Q: The target here is a DUF1579 family protein from bacteria, possibly just one domain of it, and its sequence reads: MIALSAITSLVGTWRGENQLWLAPGEPVRKSETTAEIEIVAHAQFTEMRYQWADEGHPQEGRIILGQSGDDVKAVWFDTWHMANQFMLCDGRVDGGAASVRGAYAAPPGPDWGWRVAFEPRGADAFRFTMYNITPDGQEFLAVEVLYSRTG
The binder is a minibinder of 90 residues, and its starting sequence reads: MSEDDPYELIITREKDEDGNDIVVFTVRRKEDGKASKFRAAPDPELVQKVKDLATRLARILNEPNPNMMQAQATMIQIRLAISEWREANQ

Computed backbone of the complex, before any changes:
Amino acid sequence: MIALSAITSLVGTWRGENQLWLAPGEPVRKSETTAEIEIVAHAQFTEMRYQWADEGHPQEGRIILGQSGDDVKAVWFDTWHMANQFMLCDGRVDGGAASVRGAYAAPPGPDWGWRVAFEPRGADAFRFTMYNITPDGQEFLAVEVLYSRTG
Amino acid sequence: MSEDDPYELIITREKDEDGNDIVVFTVRRKEDGKASKFRAAPDPELVQKVKDLATRLARILNEPNPNMMQAQATMIQIRLAISEWREANQ
Repeated sequence: MIALSAITSLVGTWRGENQLWLAPGEPVRKSETTAEIEIVAHAQFTEMRYQWADEGHPQEGRIILGQSGDDVKAVWFDTWHMANQFMLCDGRVDGGAASVRGAYAAPPGPDWGWRVAFEPRGADAFRFTMYNITPDGQEFLAVEVLYSRTG
Repeated sequence: MSEDDPYELIITREKDEDGNDIVVFTVRRKEDGKASKFRAAPDPELVQKVKDLATRLARILNEPNPNMMQAQATMIQIRLAISEWREANQ
């Protein structure tokens, strides 16, 4: 039995332009990005693997999603964002879209949030976004890619 | 900070376009001079808060494998401190 997965409609290969903002008011940093989305682990999970660059230095990330009903759990890492650590995320699927949120320590003060979202735009495109979230809940767009299908 | 550090913090007292005093915090990469700049009113409490945050930002960026989420959070904290002060003092 194939488990429902938040992004199974997105299985395939993708290309886009990665847009990164370090903070509000900072200039956007752009790089070419590619991604592969596959069903893995005996069709029980979906994995996205992506490559990008910051100032020409190669970077990559991976997110693996599992689902129970509309609830999603995910494990995410990215070589630029997280310095050899990974993030455990929880979230939901809604109408083919998925959004998951984890937390990270940013001393001094309480933990911050980080949200990763997938928004299908027809069969051949999706919007991939990440948000930095202050301890009091303000969200700031940090990453945006409009991916187009290449396979 | 070590002379081998890729980033440096520079603090200067300047004038804005209207001739008002400001303090500029520059976190600059030594290799090519690319920088983030934060422009604060010269209020002593604000200046100390931004100085502490900018010092932390430089230390994060100078780690061998920086945690860039923490760098981003620190940059957001600097921007919010400056904007919140400005709104409270209009």
What kind of surface does the binder face?

A: A largely greasy one. Target strands supply Trp21, Trp76, Tyr104, Trp112, Trp114 and Phe140, while loops add Leu22 to Pro24, Trp80 to Gln85 and Ala105 to Pro108. Two acidic residues, Glu26 and Glu55, give it some charge. The binder's second helix covers most of this, and its Arg29 and Lys34, on strands, pair with Glu55. All of this, the structures and the binding changes alike, comes from a computational model; nothing has been observed in an experiment.

Q: Take A73H/I76P/R79M, all on helix 2. In the starting design, Ala73 sits against the target's Tyr104 and Trp112, Ile76 against Ala23, Pro24, Trp112, Asn132 and Phe140, and Arg79 forms a salt bridge with Glu26. True or false: this variant is predicted to bind less tightly than the best design so far, which is still the start?

A: True, and by a large margin, so the start stays. The model finds no placement it trusts, so there are no new contacts to read. A likely contributor is proline, which fits poorly inside a helix, but the three mutations aren't separated.

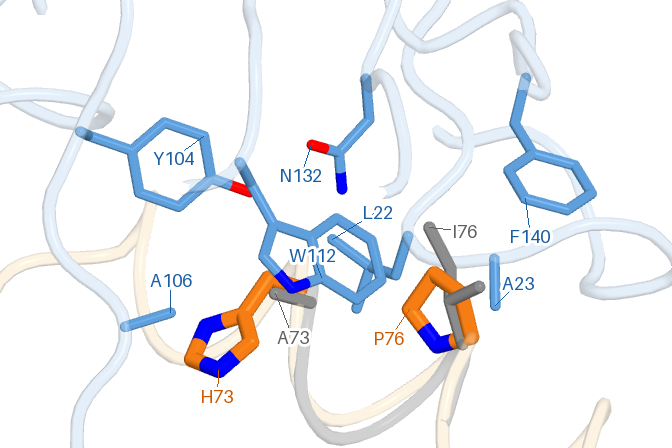
Close-up of I76P and A73H, with the old side chains in gray, the new ones in orange and target residues, including Ala23, Tyr104, Trp112 and Phe140, in blue. These views use one predicted model apiece and draw its polar contacts as dashes; a bond that most other predictions lack is treated as absent in the text.

Q: Next is Q72Y/I76Y/R79N. Gln72 hydrogen-bonds through its side chain to the backbone of the target's Trp21 and touches Leu22 and Trp80; Ile76 and Arg79 are as before. Does the model favour or disfavour this combination?

A: It disfavours it strongly, and the start remains the best design. Tyr72 still touches Leu22 and Trp80 but loses the hydrogen bond. Tyr76 reaches Trp112, Thr134 and Phe140 but leaves Ala23, Pro24 and Asn132, and Asn79 holds nothing steadily. Perhaps the bulkier rings fit poorly here, though the blame can't be divided.

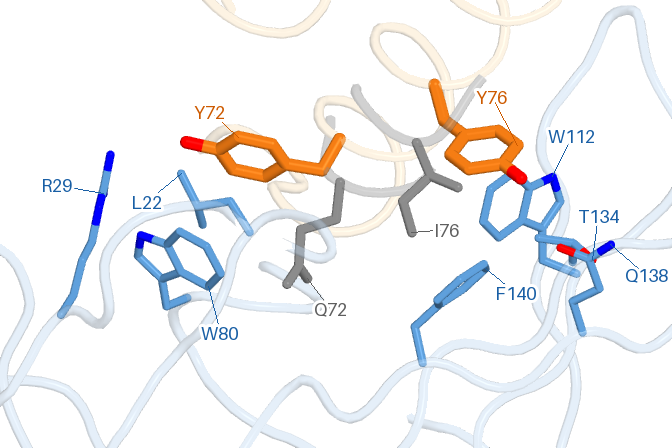
Close-up of I76Y and Q72Y beside the target's Leu22, Trp80, Trp112, Thr134 and Phe140.

Q: Now a single mutation on strand 2, R29K. Arg29 forms a salt bridge with the target's Glu55. Is affinity predicted to be gained or lost relative to the best design so far?

A: Neither; it is about the same, and the mutation isn't carried forward. Lys29 keeps the salt bridge, probably because it also carries a positive charge.

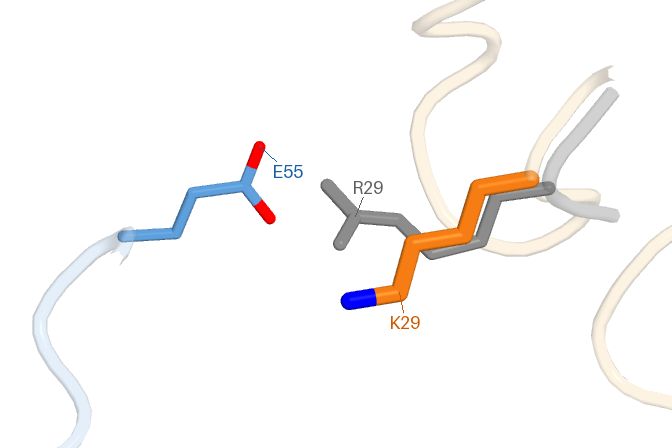
Close-up of R29K facing the target's Glu55.

Q: I'm sorry to bother you, but is A73G a favourable change? Ala73 lies against the target's Tyr104 and Trp112.

A: No, the prediction is unfavourable, and alanine stays. Gly73 makes only faint contact with Tyr104, Trp112 and Asn132. With no side chain, it probably leaves too little surface to pack against the two rings.

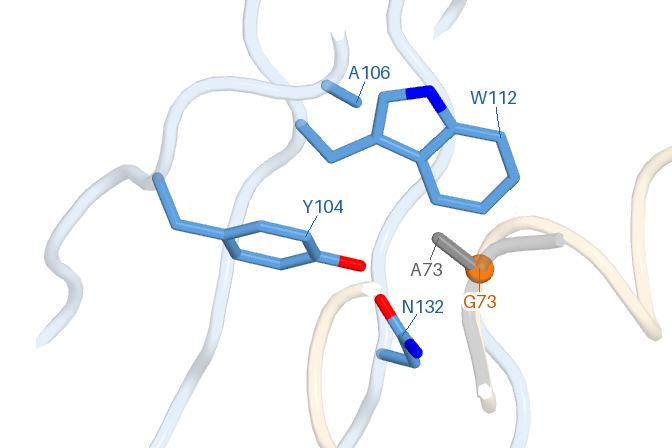
Close-up of A73G near the target's Tyr104, Ala106, Trp112 and Asn132.

Q: Would you expect M75Q to help the binder engage the target? Met75, also on helix 2, touches the target's Leu22, Ala23 and Glu26.

A: No, the model expects it to hinder engagement, so methionine stays. Gln75 keeps only Leu22. A polar side chain is likely a weaker partner for this mostly nonpolar patch.

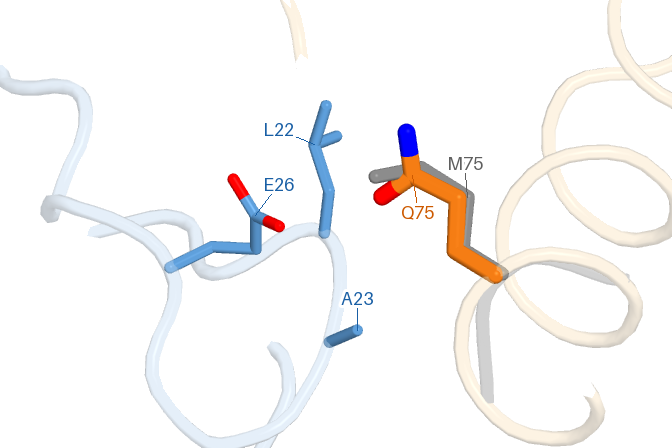
Close-up of M75Q with the target's Leu22, Ala23 and Glu26.

Q: Suppose R79Y is present, replacing the arginine that pairs with the target's Glu26. Is this predicted to be a poorer binder?

A: No, a better one, and Tyr79 is carried forward into a new best design. The salt bridge goes, and the tyrosine rests on Pro24 instead. An aromatic ring and a proline usually pack well together, which may outweigh the lost charge pair.

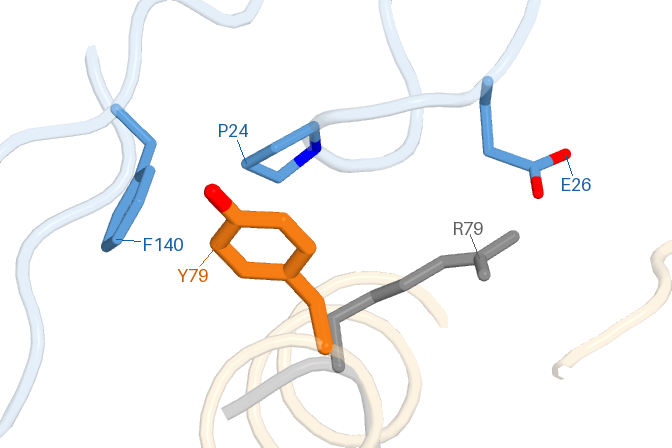
Close-up of R79Y near the target's Pro24, Glu26 and Phe140.

Q: With Tyr79 in place, consider Q72M. Gln72 still has its hydrogen bond to the backbone of Trp21 and its contacts with Leu22 and Trp80. True or false: this variant is predicted to bind less tightly than the best design so far?

A: True, and the drop is large, so glutamine stays. The model can't settle on a reliable pose, which leaves no contacts to explain the result.

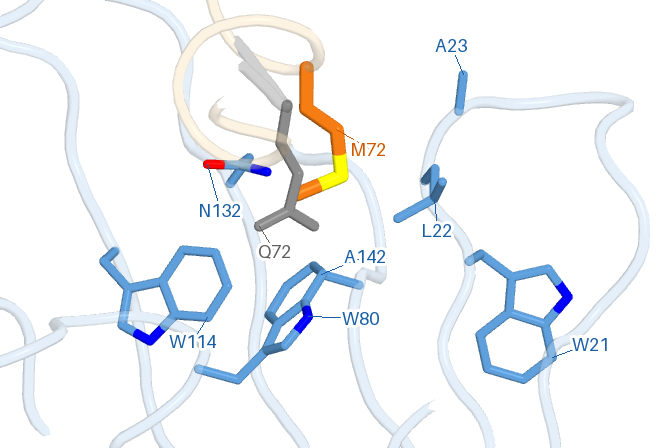
Close-up of Q72M among target residues including Trp21, Leu22, Trp80 and Trp114.

Q: What about E31S, in a loop where Glu31 has no steady contact with the target? Does it favour or disfavour predicted binding?

A: It does neither, and it isn't kept. Ser31 has no steady contact either, so the position probably lies outside the working interface.

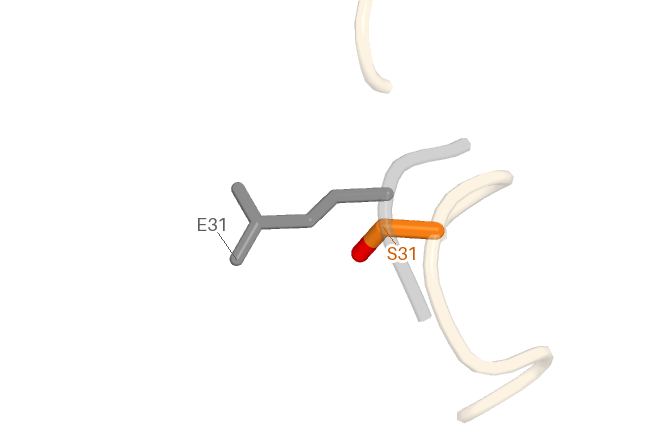
Close-up of E31S, where no target residue is near enough to be drawn.

Q: Then R29F/Q72I/L80A. Arg29 pairs with Glu55, Gln72 has the contacts already described, and Leu80, near the end of helix 2, touches the target's Phe140. Does the variant gain or lose predicted affinity?

A: It loses a great deal, and the best design stands. Phe29 and Ala80 have no steady target contact. Ile72 keeps Leu22 and Trp80 without the hydrogen bond, and Tyr79 shifts from Pro24 to Ala23 and Glu26. Losing charge at 29 and bulk at 80 may both matter, but the design can't say how much each costs.

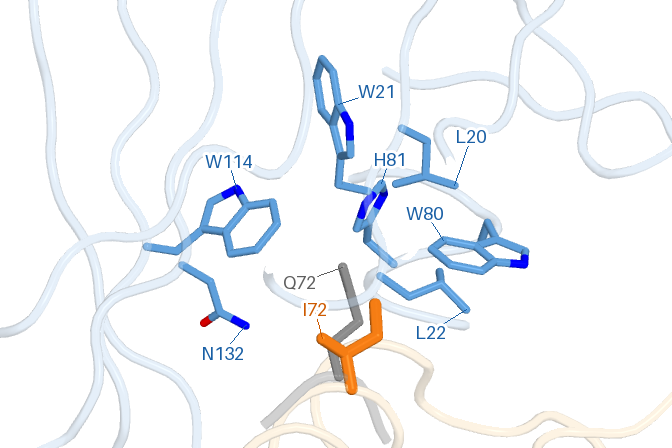
Close-up of Q72I with target residues including Trp21, Leu22, Trp80 and Trp114.

Q: Could you say whether I76L is favourable? In the best design so far, Ile76 touches the target's Ala23, Trp112, Asn132 and Phe140.

A: It is predicted to be unfavourable, so isoleucine stays. Leu76 keeps all four contacts and adds Pro24, so the contact list doesn't explain the loss. Leucine's different shape may simply fit less well.

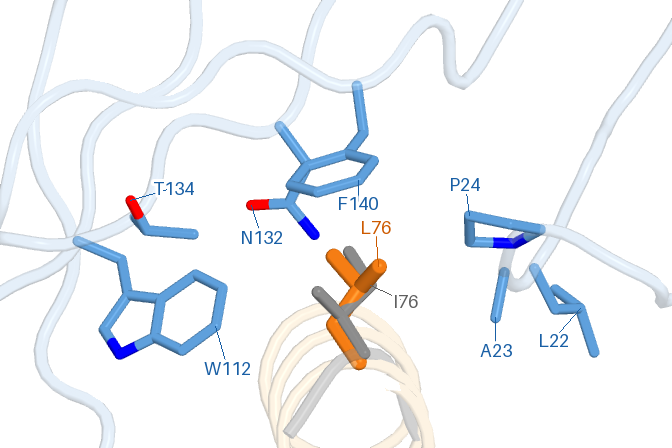
Close-up of I76L among target residues including Ala23, Pro24, Trp112 and Phe140.

Q: Would S36N/N67E/M69L be expected to help? Ser36 hydrogen-bonds to the target's Glu26, and Asn67 only grazes His81. Met69 touches Trp76, His81, Met87, Tyr104 and Trp114, and its backbone bonds to that of His81.

A: No, predicted engagement is about the same, and none of the three is carried forward. Asn36 keeps its hydrogen bond and Glu67 gains one to Gln85. Leu69 loses Trp76 and Met87 but picks up Met82, while Gln72 loses its bond to Trp21. Leucine is still greasy, which may be why the pocket tolerates it, though gains and losses could also be cancelling.

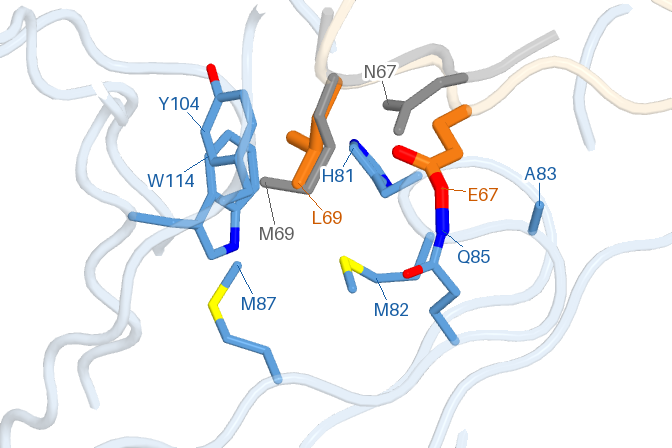
Close-up of M69L and N67E with target residues including His81, Gln85, Met87 and Tyr104.

Q: Suppose E63K/N67I/Q72M are present together. Glu63 has no steady target contact, Asn67 grazes His81, and Gln72 has its bond to Trp21 and its contacts with Leu22 and Trp80. Is this predicted to be a poorer binder?

A: No, a better one, and all three are carried forward. Ile67 now touches Met82, and Met72 touches Leu22, Trp80 and Trp114, while Lys63 still contacts nothing steadily. Added greasy contact is a plausible reason. Yet Q72M alone is predicted to be far worse, so the gain depends on its companions, and which one matters is unresolved.

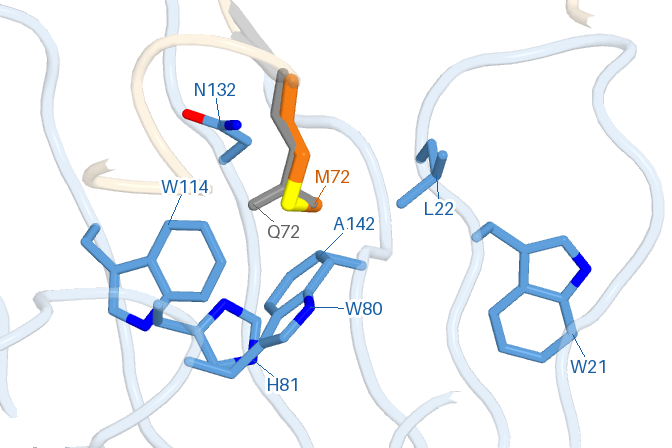
Close-up of Q72M with target residues including Trp21, Leu22, Trp80 and Trp114.

Q: From that new best design, take N65Q/M69Q/I76V. Asn65 barely reaches Ala83 and Asn84. Met69 fills its pocket, now including Met82, and its backbone also bonds to Tyr104; Ile76 is as before. True or false: predicted binding is weaker?

A: True, and much weaker, so the best design is unchanged. None of the three new residues keeps a steady target contact. Polar Gln69 probably suits the greasy pocket badly, but the three aren't separated.

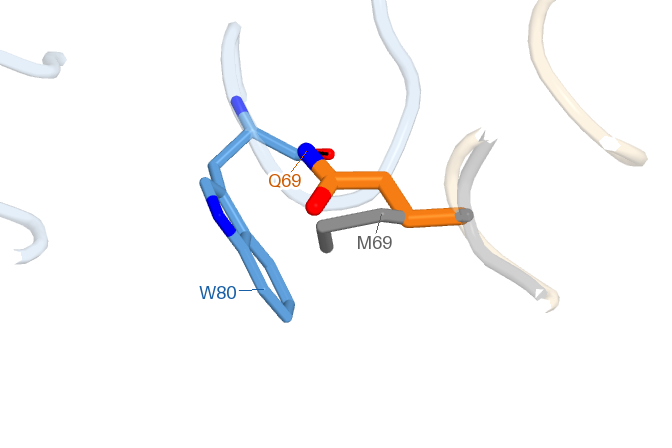
Close-up of M69Q near the target's Trp80, with the old binder laid onto the new pose.

Q: And M69P/M72Q/L80I? Met69 fills the same pocket, Met72 touches Leu22, Trp80 and Trp114, and Leu80 touches Phe140. Is this favoured or disfavoured?

A: It is strongly disfavoured in the prediction, and all three old residues stay. No dependable pose emerges, so there are no contacts to compare. Proline within the helix is again a reasonable suspect, not a proven one.

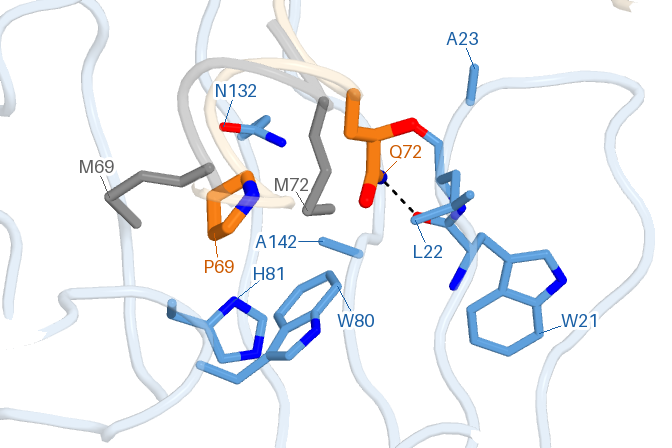
Close-up of M72Q and M69P among target residues including Trp21, Leu22, Trp80 and His81.

Q: Next, K34A/Q70M/A73I. Lys34 pairs with Glu55, Gln70 hydrogen-bonds through its side chain to the backbone of Ala105, and Ala73 sits against Tyr104 and Trp112. Does predicted affinity rise or fall?

A: It falls by a large margin, and nothing is kept. The model offers no trustworthy pose. The variant gives up a positive charge and a polar side chain and adds bulk at 73; any of these could contribute.

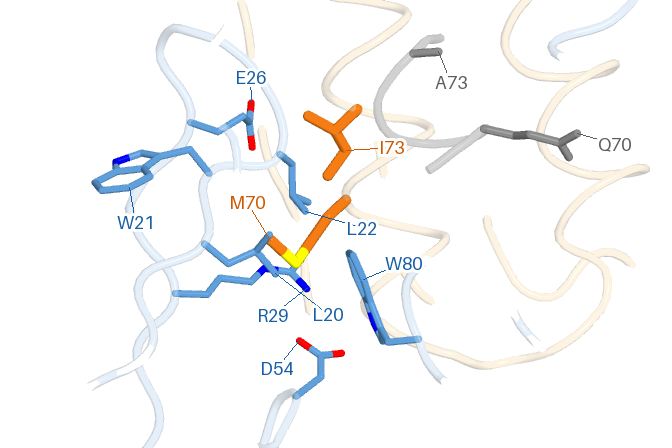
Close-up of Q70M and A73I, with the variant laid onto the earlier design's pose, near target residues including Trp21, Leu22, Glu26 and Trp80.

Q: Is R29M/N65H/Y79F a favourable change? Arg29 pairs with Glu55, Asn65 makes slight contact with Ala83 and Asn84, and Tyr79 rests on Pro24.

A: It is predicted to be neutral, so the best design stays as it is. Met29 loses the salt bridge, leaving the binder's Asp32 close to the like-charged Glu55, and His65 only grazes Ala83. Phe79 still rests on Pro24, which suggests the ring matters more than the hydroxyl.

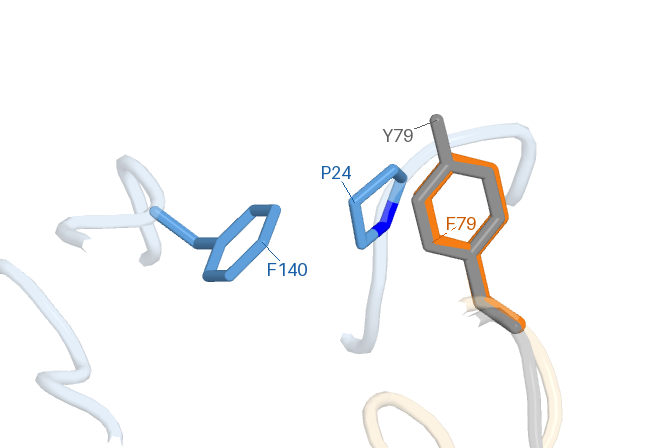
Close-up of Y79F with the target's Pro24 and Phe140.

Q: Would M68Y/A73K/Y79A be expected to help? Met68 touches Trp80 and makes backbone bonds to Trp80 and His81; Ala73 and Tyr79 are as before.

A: No, the model expects weaker engagement, and none is carried forward. Tyr68 keeps Trp80 but loses the bond to His81. Lys73 gains contact with Ala106 and a hydrogen bond to its backbone, while Ala79 hardly meets Pro24. Losing the ring at 79 may outweigh those gains, though the mutations come as a set.

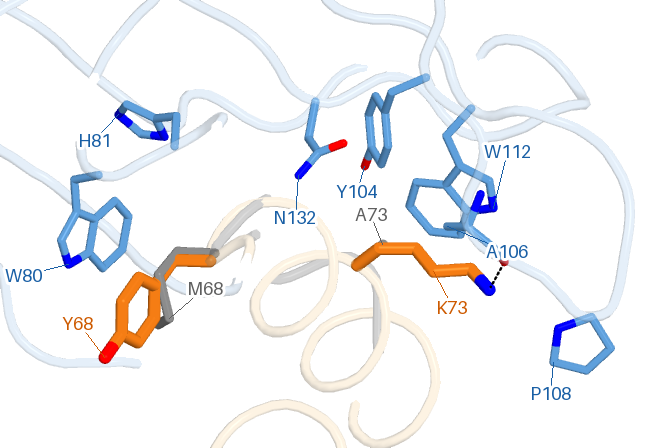
Close-up of A73K and M68Y with target residues including Trp80, His81, Tyr104 and Trp112.

Q: Finally, suppose R56F/M69H/Y79S are present. Arg56, on helix 1, lies against Pro108; Met69 and Tyr79 are as before. Is the binder predicted to be poorer?

A: Yes, poorer, so the best design stands. Phe56 keeps Pro108, and His69 keeps everything except Met87. Ser79 only skims Ala23 and Pro24, and Asp32 again sits near Glu55. A small polar residue at 79 probably covers the proline poorly, but the share of each mutation is unknown.

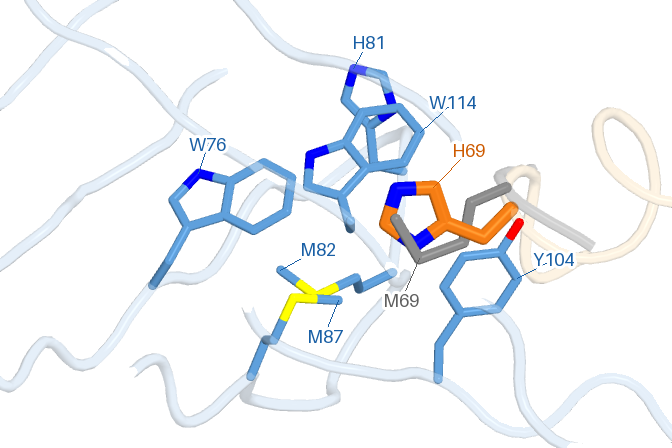
Close-up of M69H with target residues including Trp76, His81, Met87, Tyr104 and Trp114.

Q: Which design ends up best?

A: The one carrying R79Y and E63K/N67I/Q72M, which is predicted to bind far better than the start. Its sequence reads: MSEDDPYELIITREKDEDGNDIVVFTVRRKEDGKASKFRAAPDPELVQKVKDLATRLARILNKPNPIMMQAMATMIQIYLAISEWREANQ

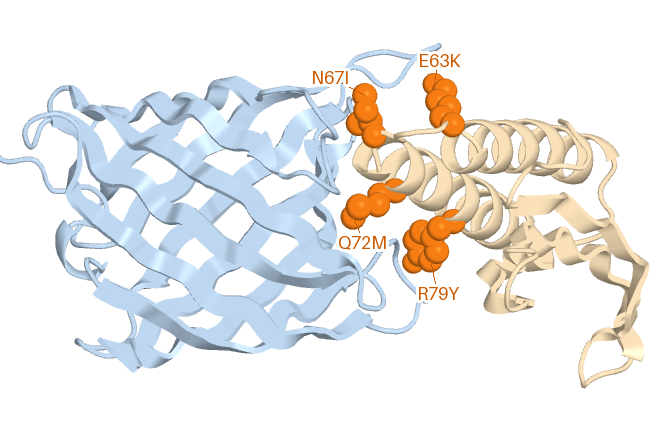
The whole final complex, with the target in pale blue, the binder in pale orange and the side chains that differ from the start as orange spheres.

Q: So what does this target want from a binder?

A: The predictions favour a helix with a mostly greasy face. Position 69 wants a large nonpolar side chain: methionine serves well, and leucine seems tolerated. Position 73 wants alanine, since glycine alone is worse and every set with something larger there loses. Position 76 wants isoleucine, as even leucine costs affinity, and 75 prefers methionine to glutamine. Position 79 wants an aromatic ring over Pro24. At 72, methionine works only alongside Lys63 and Ile67, as far as these designs show.

At the edge, a positive charge at 29 can pair with Glu55, but a set lacking it does about as well, so it looks helpful at most. Lys34 is changed only within a losing set, so its own worth is unsettled. What to avoid, with less certainty because the evidence comes from combinations, is proline within helix 2, polar glutamine at 69, and small residues at 79 or 80.